# Side-chain swaps in a nanobody designed against a Streptomyces acyl carrier protein

The target was an acyl carrier protein from Streptomyces: MEELRLLPEHERRELVETLVVEEFRSALFMTPQDEFPLDTGFLDMGLTSLRLSEVKLSLEKKLECEISTAALFGHPTAGQLIDHLCA

The starting nanobody, numbered sequentially along its chain: QVQLQESGGGLVQAGGSLRLSCAASGRTDSIYTMGWFRQAPGKEREFVAAVLWDVPFTYYADSVKGRFTISRDNAKNTVFLQMNSLKPEDTAVYYCAGLRSVLSLDVREKYDYWGKGTQVTVSS

All structures and outcomes here were computed, with each swap's effect inferred from a modelled complex rather than measured.

## L103A

Relative to the starting design, L103A in CDR3 was predicted to favor complex formation. The binder's leucine had rested against target L63, while the alanine lay against neighboring E64. Losing hydrophobic surface often costs binding, so the gain suggested that leucine was too bulky for this spot. The swap was kept.

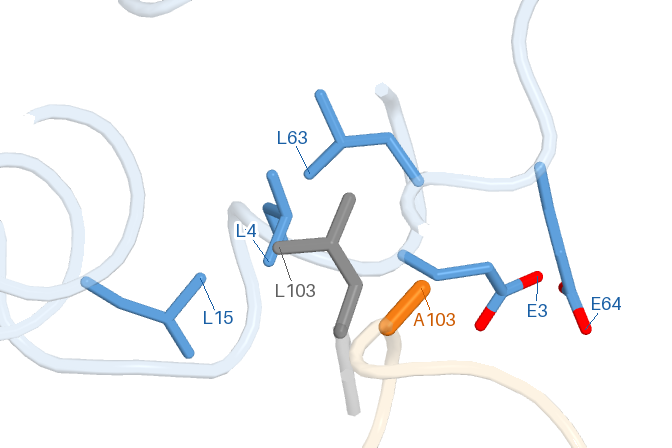
L103A near target L4, L63 and E64, with the old side chain in gray, the new one in orange and target residues in blue. Throughout, dashed lines are the polar contacts of just the one model drawn; the text counts only contacts that most of the models share.

## Y59F

Predicted binding by the Y59F mutant resembled that of the best design so far. With or without its hydroxyl, this CDR2 ring lay against target L7, P8 and E11, so the ring itself probably supplied what mattered. Tyrosine stayed.

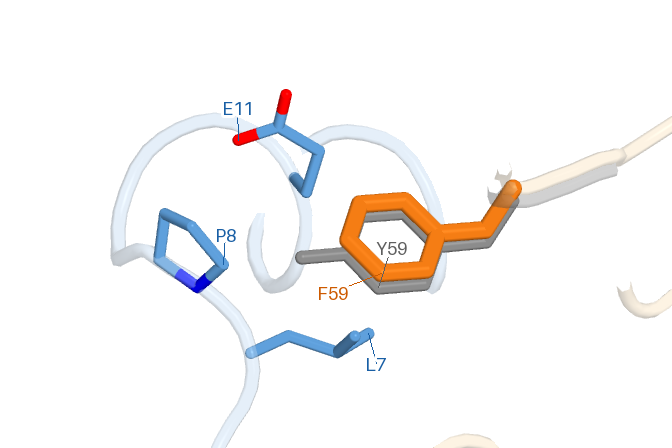
Y59F beside target L7, P8 and E11.

## A103G

Carrying A103G, the nanobody was expected to bind far more weakly than the best design so far. Alanine had touched target E64, but the glycine mutant could not be placed reliably on the target. Glycine removes the side chain and frees the backbone, which may have left CDR3 too loose to hold its shape. Alanine was retained.

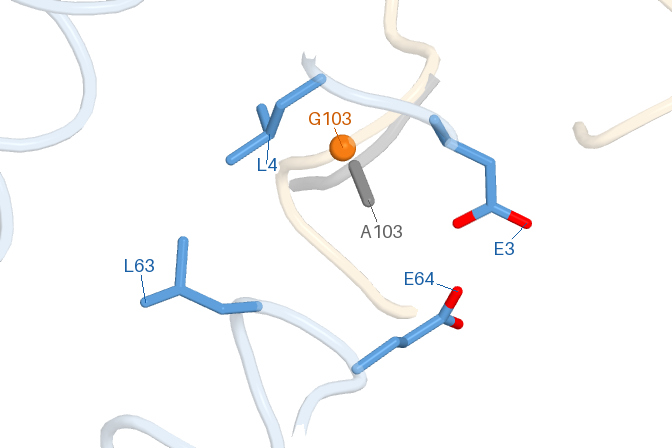
A103G with target E3, L4, L63 and E64.

## S101N

In the model, S101N in CDR3 seemed to favor the complex compared with the best design so far. Like serine, asparagine touched target E64 and hydrogen-bonded to it. The new contacts appeared nearby: binder A103 gained a backbone-to-backbone hydrogen bond with target L4 and settled against L63, while binder V107 met target E3. The swap may have helped by reseating the loop, and it was carried forward with L103A.

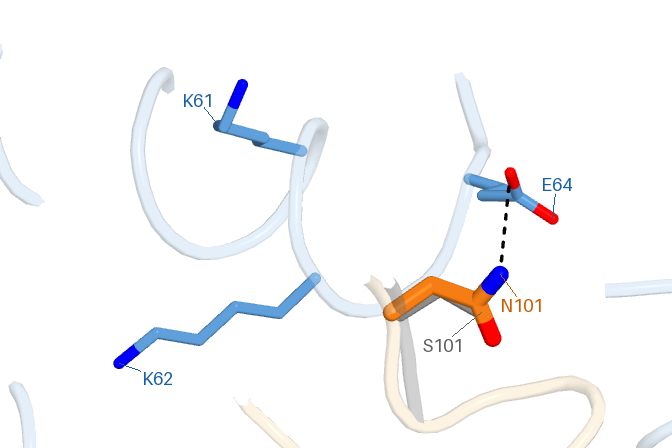
S101N next to target K61, K62 and E64.

## P56T

Computed binding by the P56T mutant was on a par with the best design so far. The CDR2 proline had leaned on target T18, which threonine only grazed. Neither that contact nor proline's rigidity appeared essential, but with nothing gained, proline remained.

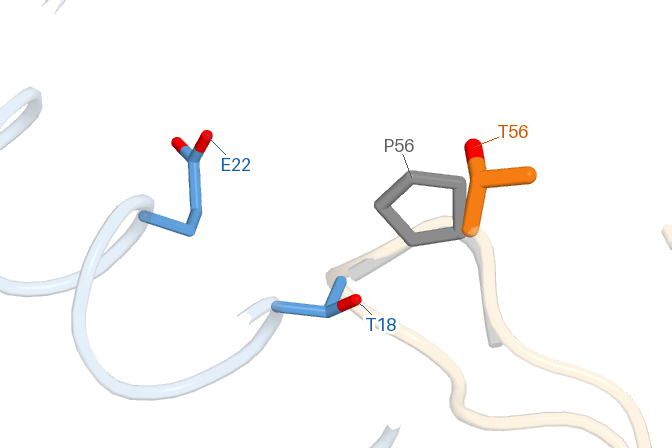
P56T alongside target T18 and E22.

## F57M

With F57M, the nanobody was predicted to be a much weaker binder than the best design so far. The CDR2 phenylalanine had covered target E14 and L15, and the mutant had no dependable bound arrangement. Methionine is also hydrophobic, but its flexible chain was probably a poor substitute for a broad, rigid ring on this helix. The swap was dropped.

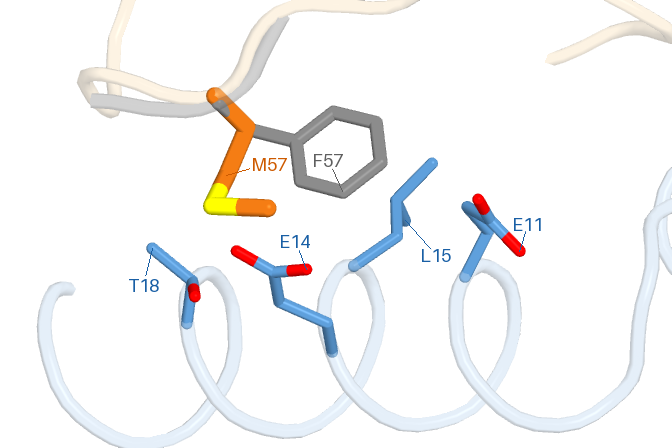
F57M laid onto the earlier design's pose, with target E11, E14, L15 and T18.

## D106L

Against the best design so far, D106L in CDR3 was predicted to promote complex formation. Aspartate had hardly reached target L7, whereas leucine nestled against both L6 and L7. A nonpolar side chain plausibly suited those leucines better than a charge that is costly to take out of water.

Elsewhere in the loop, binder A103 gained a backbone-to-backbone hydrogen bond with target K62, and binder S104 formed hydrogen bonds to target E3 and E64. D106L joined L103A and S101N.

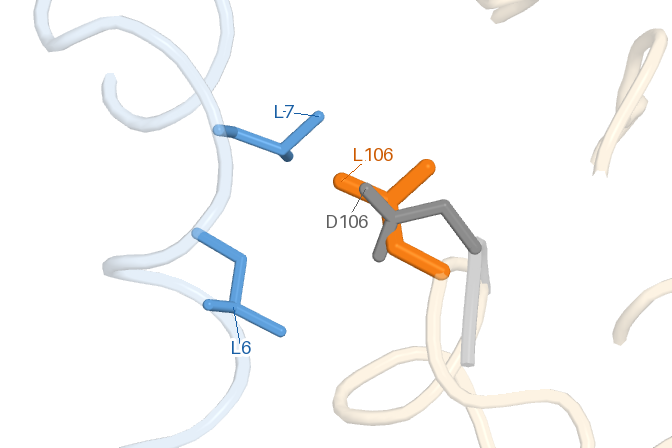
D106L beside target L6 and L7.

## N101A

Modelled binding by the N101A mutant was close to that of the best design so far. Asparagine had touched target K62 and E64 and hydrogen-bonded to the latter; alanine simply rested on E64. Nearby, the hydrogen bonds from binder A103 to target L4 and from binder S104 to target E3 gave way to ordinary packing. Binder V102 reached target L15, while binder L105 left target L7.

These shifts may have balanced out, and a hydrogen bond from position 101 looked dispensable. Asparagine stayed.

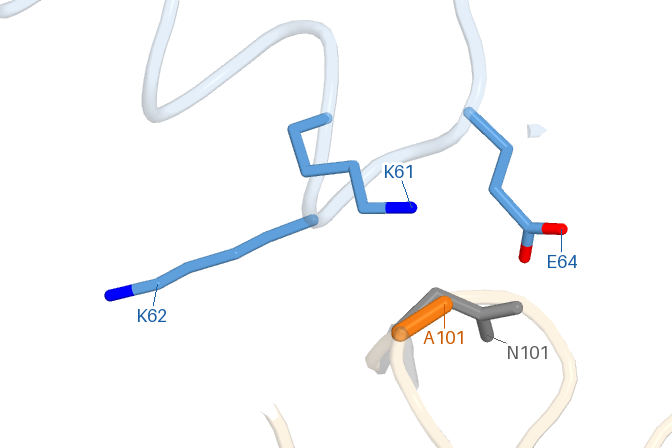
N101A with target K61, K62 and E64.

## L106N

Carrying L106N, the nanobody was expected to bind more weakly than the best design so far. Where leucine had sat firmly on target L6 and L7, asparagine only brushed them. Binder L52 also lost target L15, and binder S104 touched target E3 without its former hydrogen bond.

Asparagine is uncharged and roughly leucine's size, so this patch seemed to call for a nonpolar surface as well as the absence of charge. Leucine was retained.

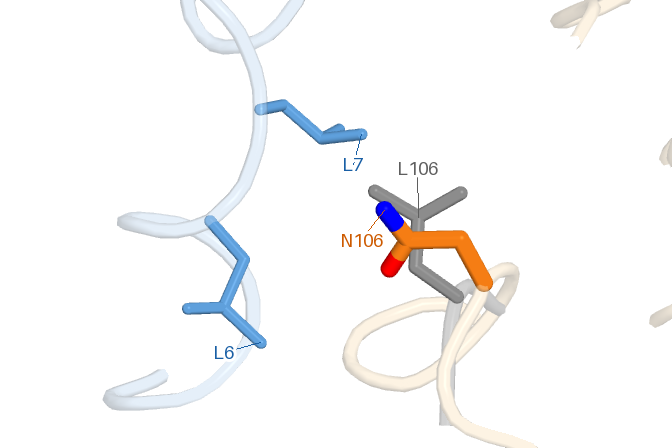
L106N next to target L6 and L7.

## L52T

Relative to the best design so far, L52T in CDR2 appeared to disfavor the modelled complex. Leucine had pressed against target L15, which the shorter, more polar threonine scarcely reached. Binder A103 gained contact with target L4, but binder L105 and K110 lost their packing against target L7 and E3, respectively. Poorer coverage of the target's leucines was a likely cause, and the swap was set aside.

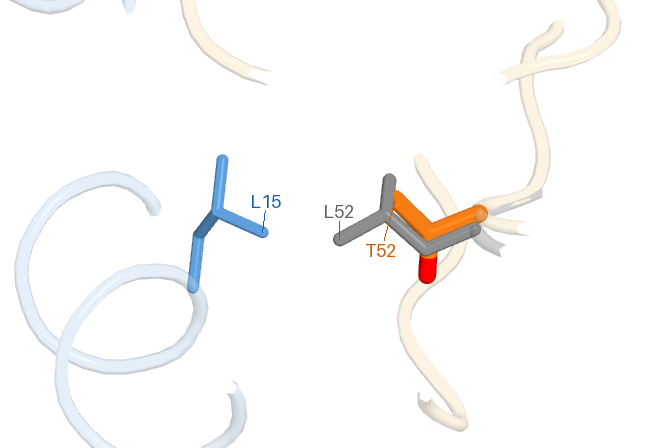
L52T beside target L15.

## N101R

Predicted binding by the N101R mutant trailed the best design so far by a wide margin. Instead of sitting at target K62 and E64, arginine formed a salt bridge with target E14 in a changed pose. The contact between binder L52 and target L15 disappeared, as did the hydrogen bonds from binder A103 to target L4 and from binder S104 to target E3.

The long, charged side chain probably did not fit the original arrangement, and a new salt bridge did not make up for the disruption. The swap was rejected.

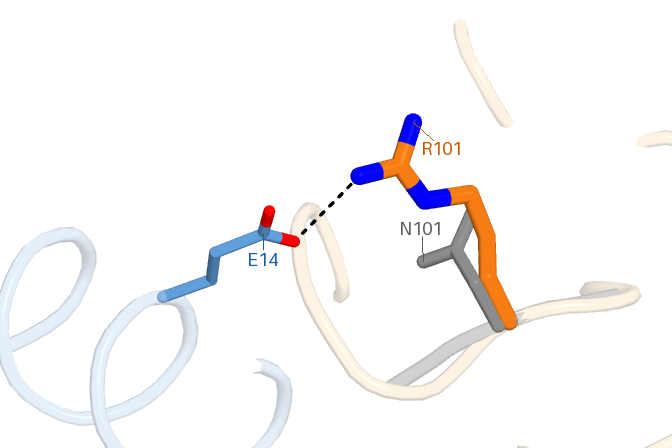
N101R and target E14, with the old binder laid onto the new pose.

## K110Y

With K110Y in CDR3, the nanobody was computed to be a far weaker binder than the best design so far. Lysine had lain against target E3 and formed a salt bridge with it. The mutant gave no trustworthy complex to inspect, but neutral tyrosine cannot pair charges with a glutamate, which may explain the loss. Lysine stayed.

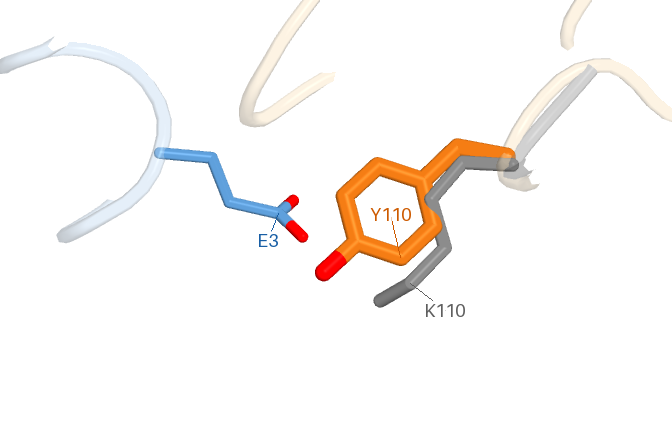
K110Y laid onto the earlier design's pose, beside target E3.

## N101L

Compared with the best design so far, N101L was predicted to disfavor complex formation. Leucine still touched target E64 but gave up the hydrogen bond to it and the contact with K62. Binder Y32 and V55 lost target K61 and L19, respectively, and binder D54 lost its salt bridge to target K62. In exchange, binder V102 and S104 packed against target L15 and E3, and binder K110 gained a salt bridge to target E64.

Alanine had also lacked the hydrogen bond without an evident penalty, so leucine's nonpolar bulk was the likelier problem. Asparagine was retained.

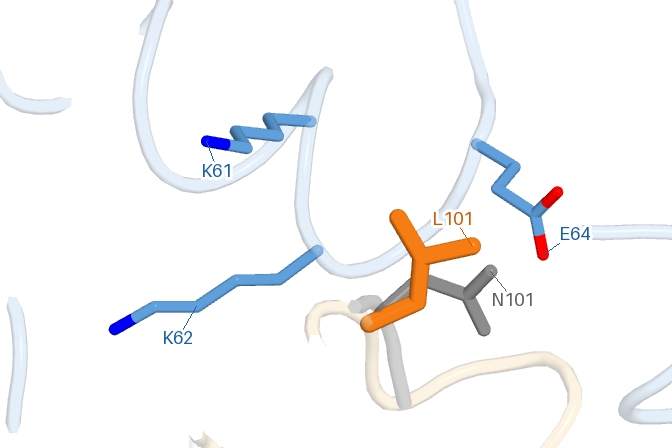
N101L near target K61, K62 and E64.

## L105R

Computed binding by the L105R mutant fell far below that of the best design so far. This CDR3 leucine had spanned target L7 and L15, and with arginine the nanobody's placement became uncertain. Putting a charge between those nonpolar side chains was probably too costly. The swap was discarded.

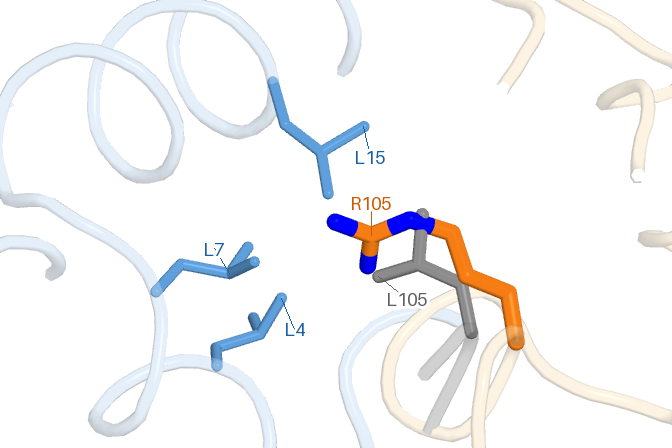
L105R with target L4, L7 and L15.

## A103L

Carrying A103L, which restored the starting residue, the nanobody was expected to bind much more weakly than the best design so far. Alanine had touched target L63 while its backbone hydrogen-bonded to the backbones of target L4 and K62. Leucine spread across target M1, E3, L4, L63 and E64 but lacked those bonds. Binder S104 also lost its hydrogen bond to target E64, and binder K110 its packing on target E3.

Touching more of the target did not help, probably because the larger side chain kept the loop's backbone from approaching closely. Alanine stayed.

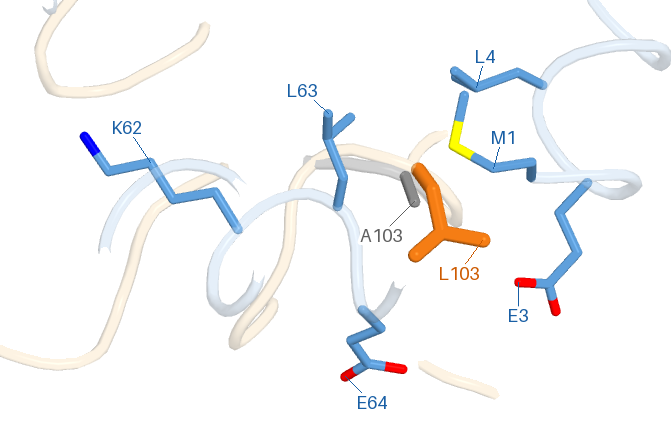
A103L among target M1, E3, L4, K62, L63 and E64.

## L106F

In the model, L106F seemed to make the complex less favorable than the best design so far did. Phenylalanine kept leucine's contacts with target L6 and L7 and added E3, and binder A103 gained packing on target L4. However, binder L105 came away from target L7, and binder K110 no longer lay against target E3. The larger ring may have crowded its neighbors despite being suitably nonpolar. Leucine was kept.

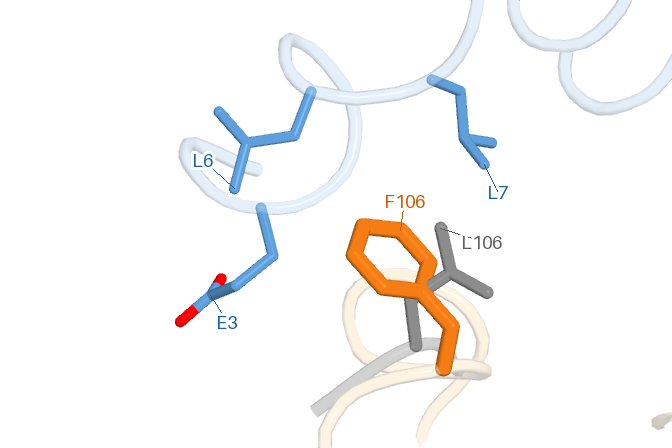
L106F beside target E3, L6 and L7.

## F57Y

Predicted binding by the F57Y mutant roughly matched the best design so far. Phenylalanine had lain across target E11, E14 and L15; tyrosine held on to E14 and L15 and hydrogen-bonded to E11. Set beside the methionine result, this pointed to the aromatic ring as the important feature. The new hydrogen bond may merely have replaced one with water. Phenylalanine remained.

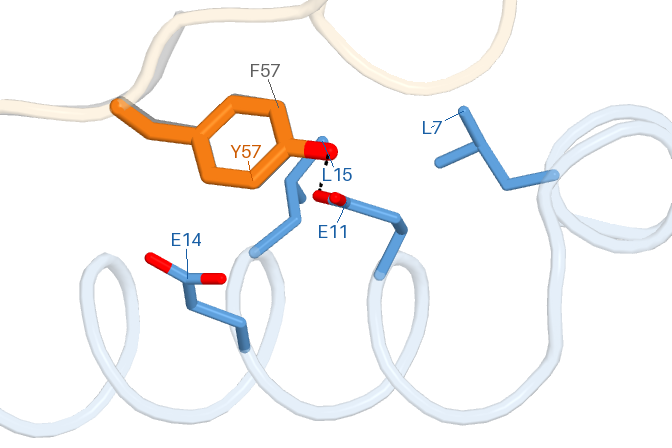
F57Y with target L7, E11, E14 and L15.

## N101S

With N101S, a return to the starting serine, the nanobody was expected to bind about as well as the best design so far. Serine reproduced asparagine's contacts with target K62 and E64, including the hydrogen bond to E64. Binder S104 lost its hydrogen bond to target E3 and gained a backbone hydrogen bond to E64, while binder K110 lost its packing on target E3.

These contacts did not explain why asparagine's earlier advantage had faded. One possibility was that D106L, added in between, now helped seat the loop. Asparagine stayed.

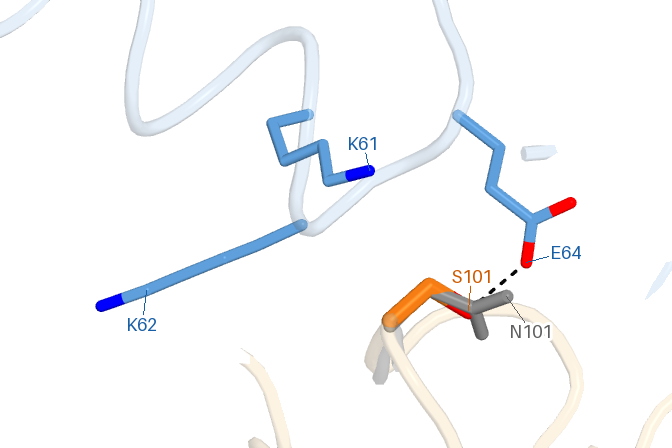
N101S next to target K61, K62 and E64.

## S101N, L103A and D106L together

The best design overall carried these three CDR3 swaps. It was predicted to bind far better than the starting nanobody, and its interface was modelled with confidence.

Its sequence: QVQLQESGGGLVQAGGSLRLSCAASGRTDSIYTMGWFRQAPGKEREFVAAVLWDVPFTYYADSVKGRFTISRDNAKNTVFLQMNSLKPEDTAVYYCAGLRNVASLLVREKYDYWGKGTQVTVSS

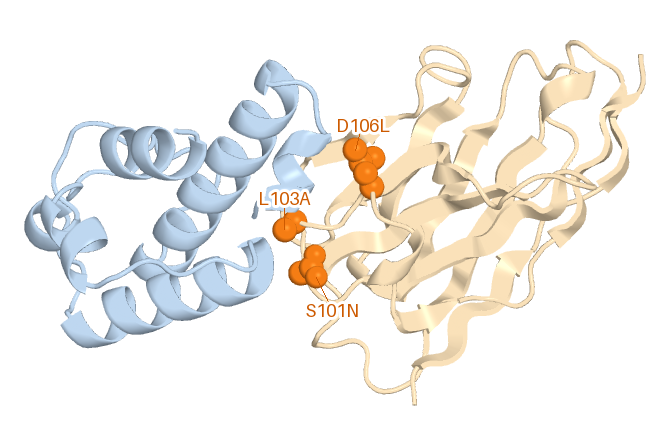
The whole final complex, with the target in pale blue, the binder in pale orange and the side chains changed by S101N, L103A and D106L as orange spheres.

## What this target wants from a binder

The predictions favored nonpolar cover for target L6, L7 and L15, supplied by leucines at binder positions 52, 105 and 106. Every polar or charged alternative tried there fared worse, as did the larger phenylalanine at 106. They also favored an aromatic ring at binder position 57, over target E11, E14 and L15, where tyrosine could stand in for phenylalanine but methionine could not. Either ring served at binder position 59, and position 56 accepted proline or threonine.

Near target L4 and K62 to E64, the predictions favored compact side chains and a closely approaching CDR3 backbone. Alanine suited binder position 103, with glycine apparently too flexible and leucine too large. Once binder L106 was present, position 101 accepted asparagine, serine or alanine, while leucine and especially arginine were disfavored. Binder K110 looked worth preserving as a positive charge opposite target E3, although tyrosine was the only replacement tried.

Overall, the models favored snug hydrophobic contacts, backbone hydrogen bonds and a well-placed charge pair. The things to avoid were polar groups against the target's leucines and added bulk in CDR3 that won new contacts at the expense of existing ones.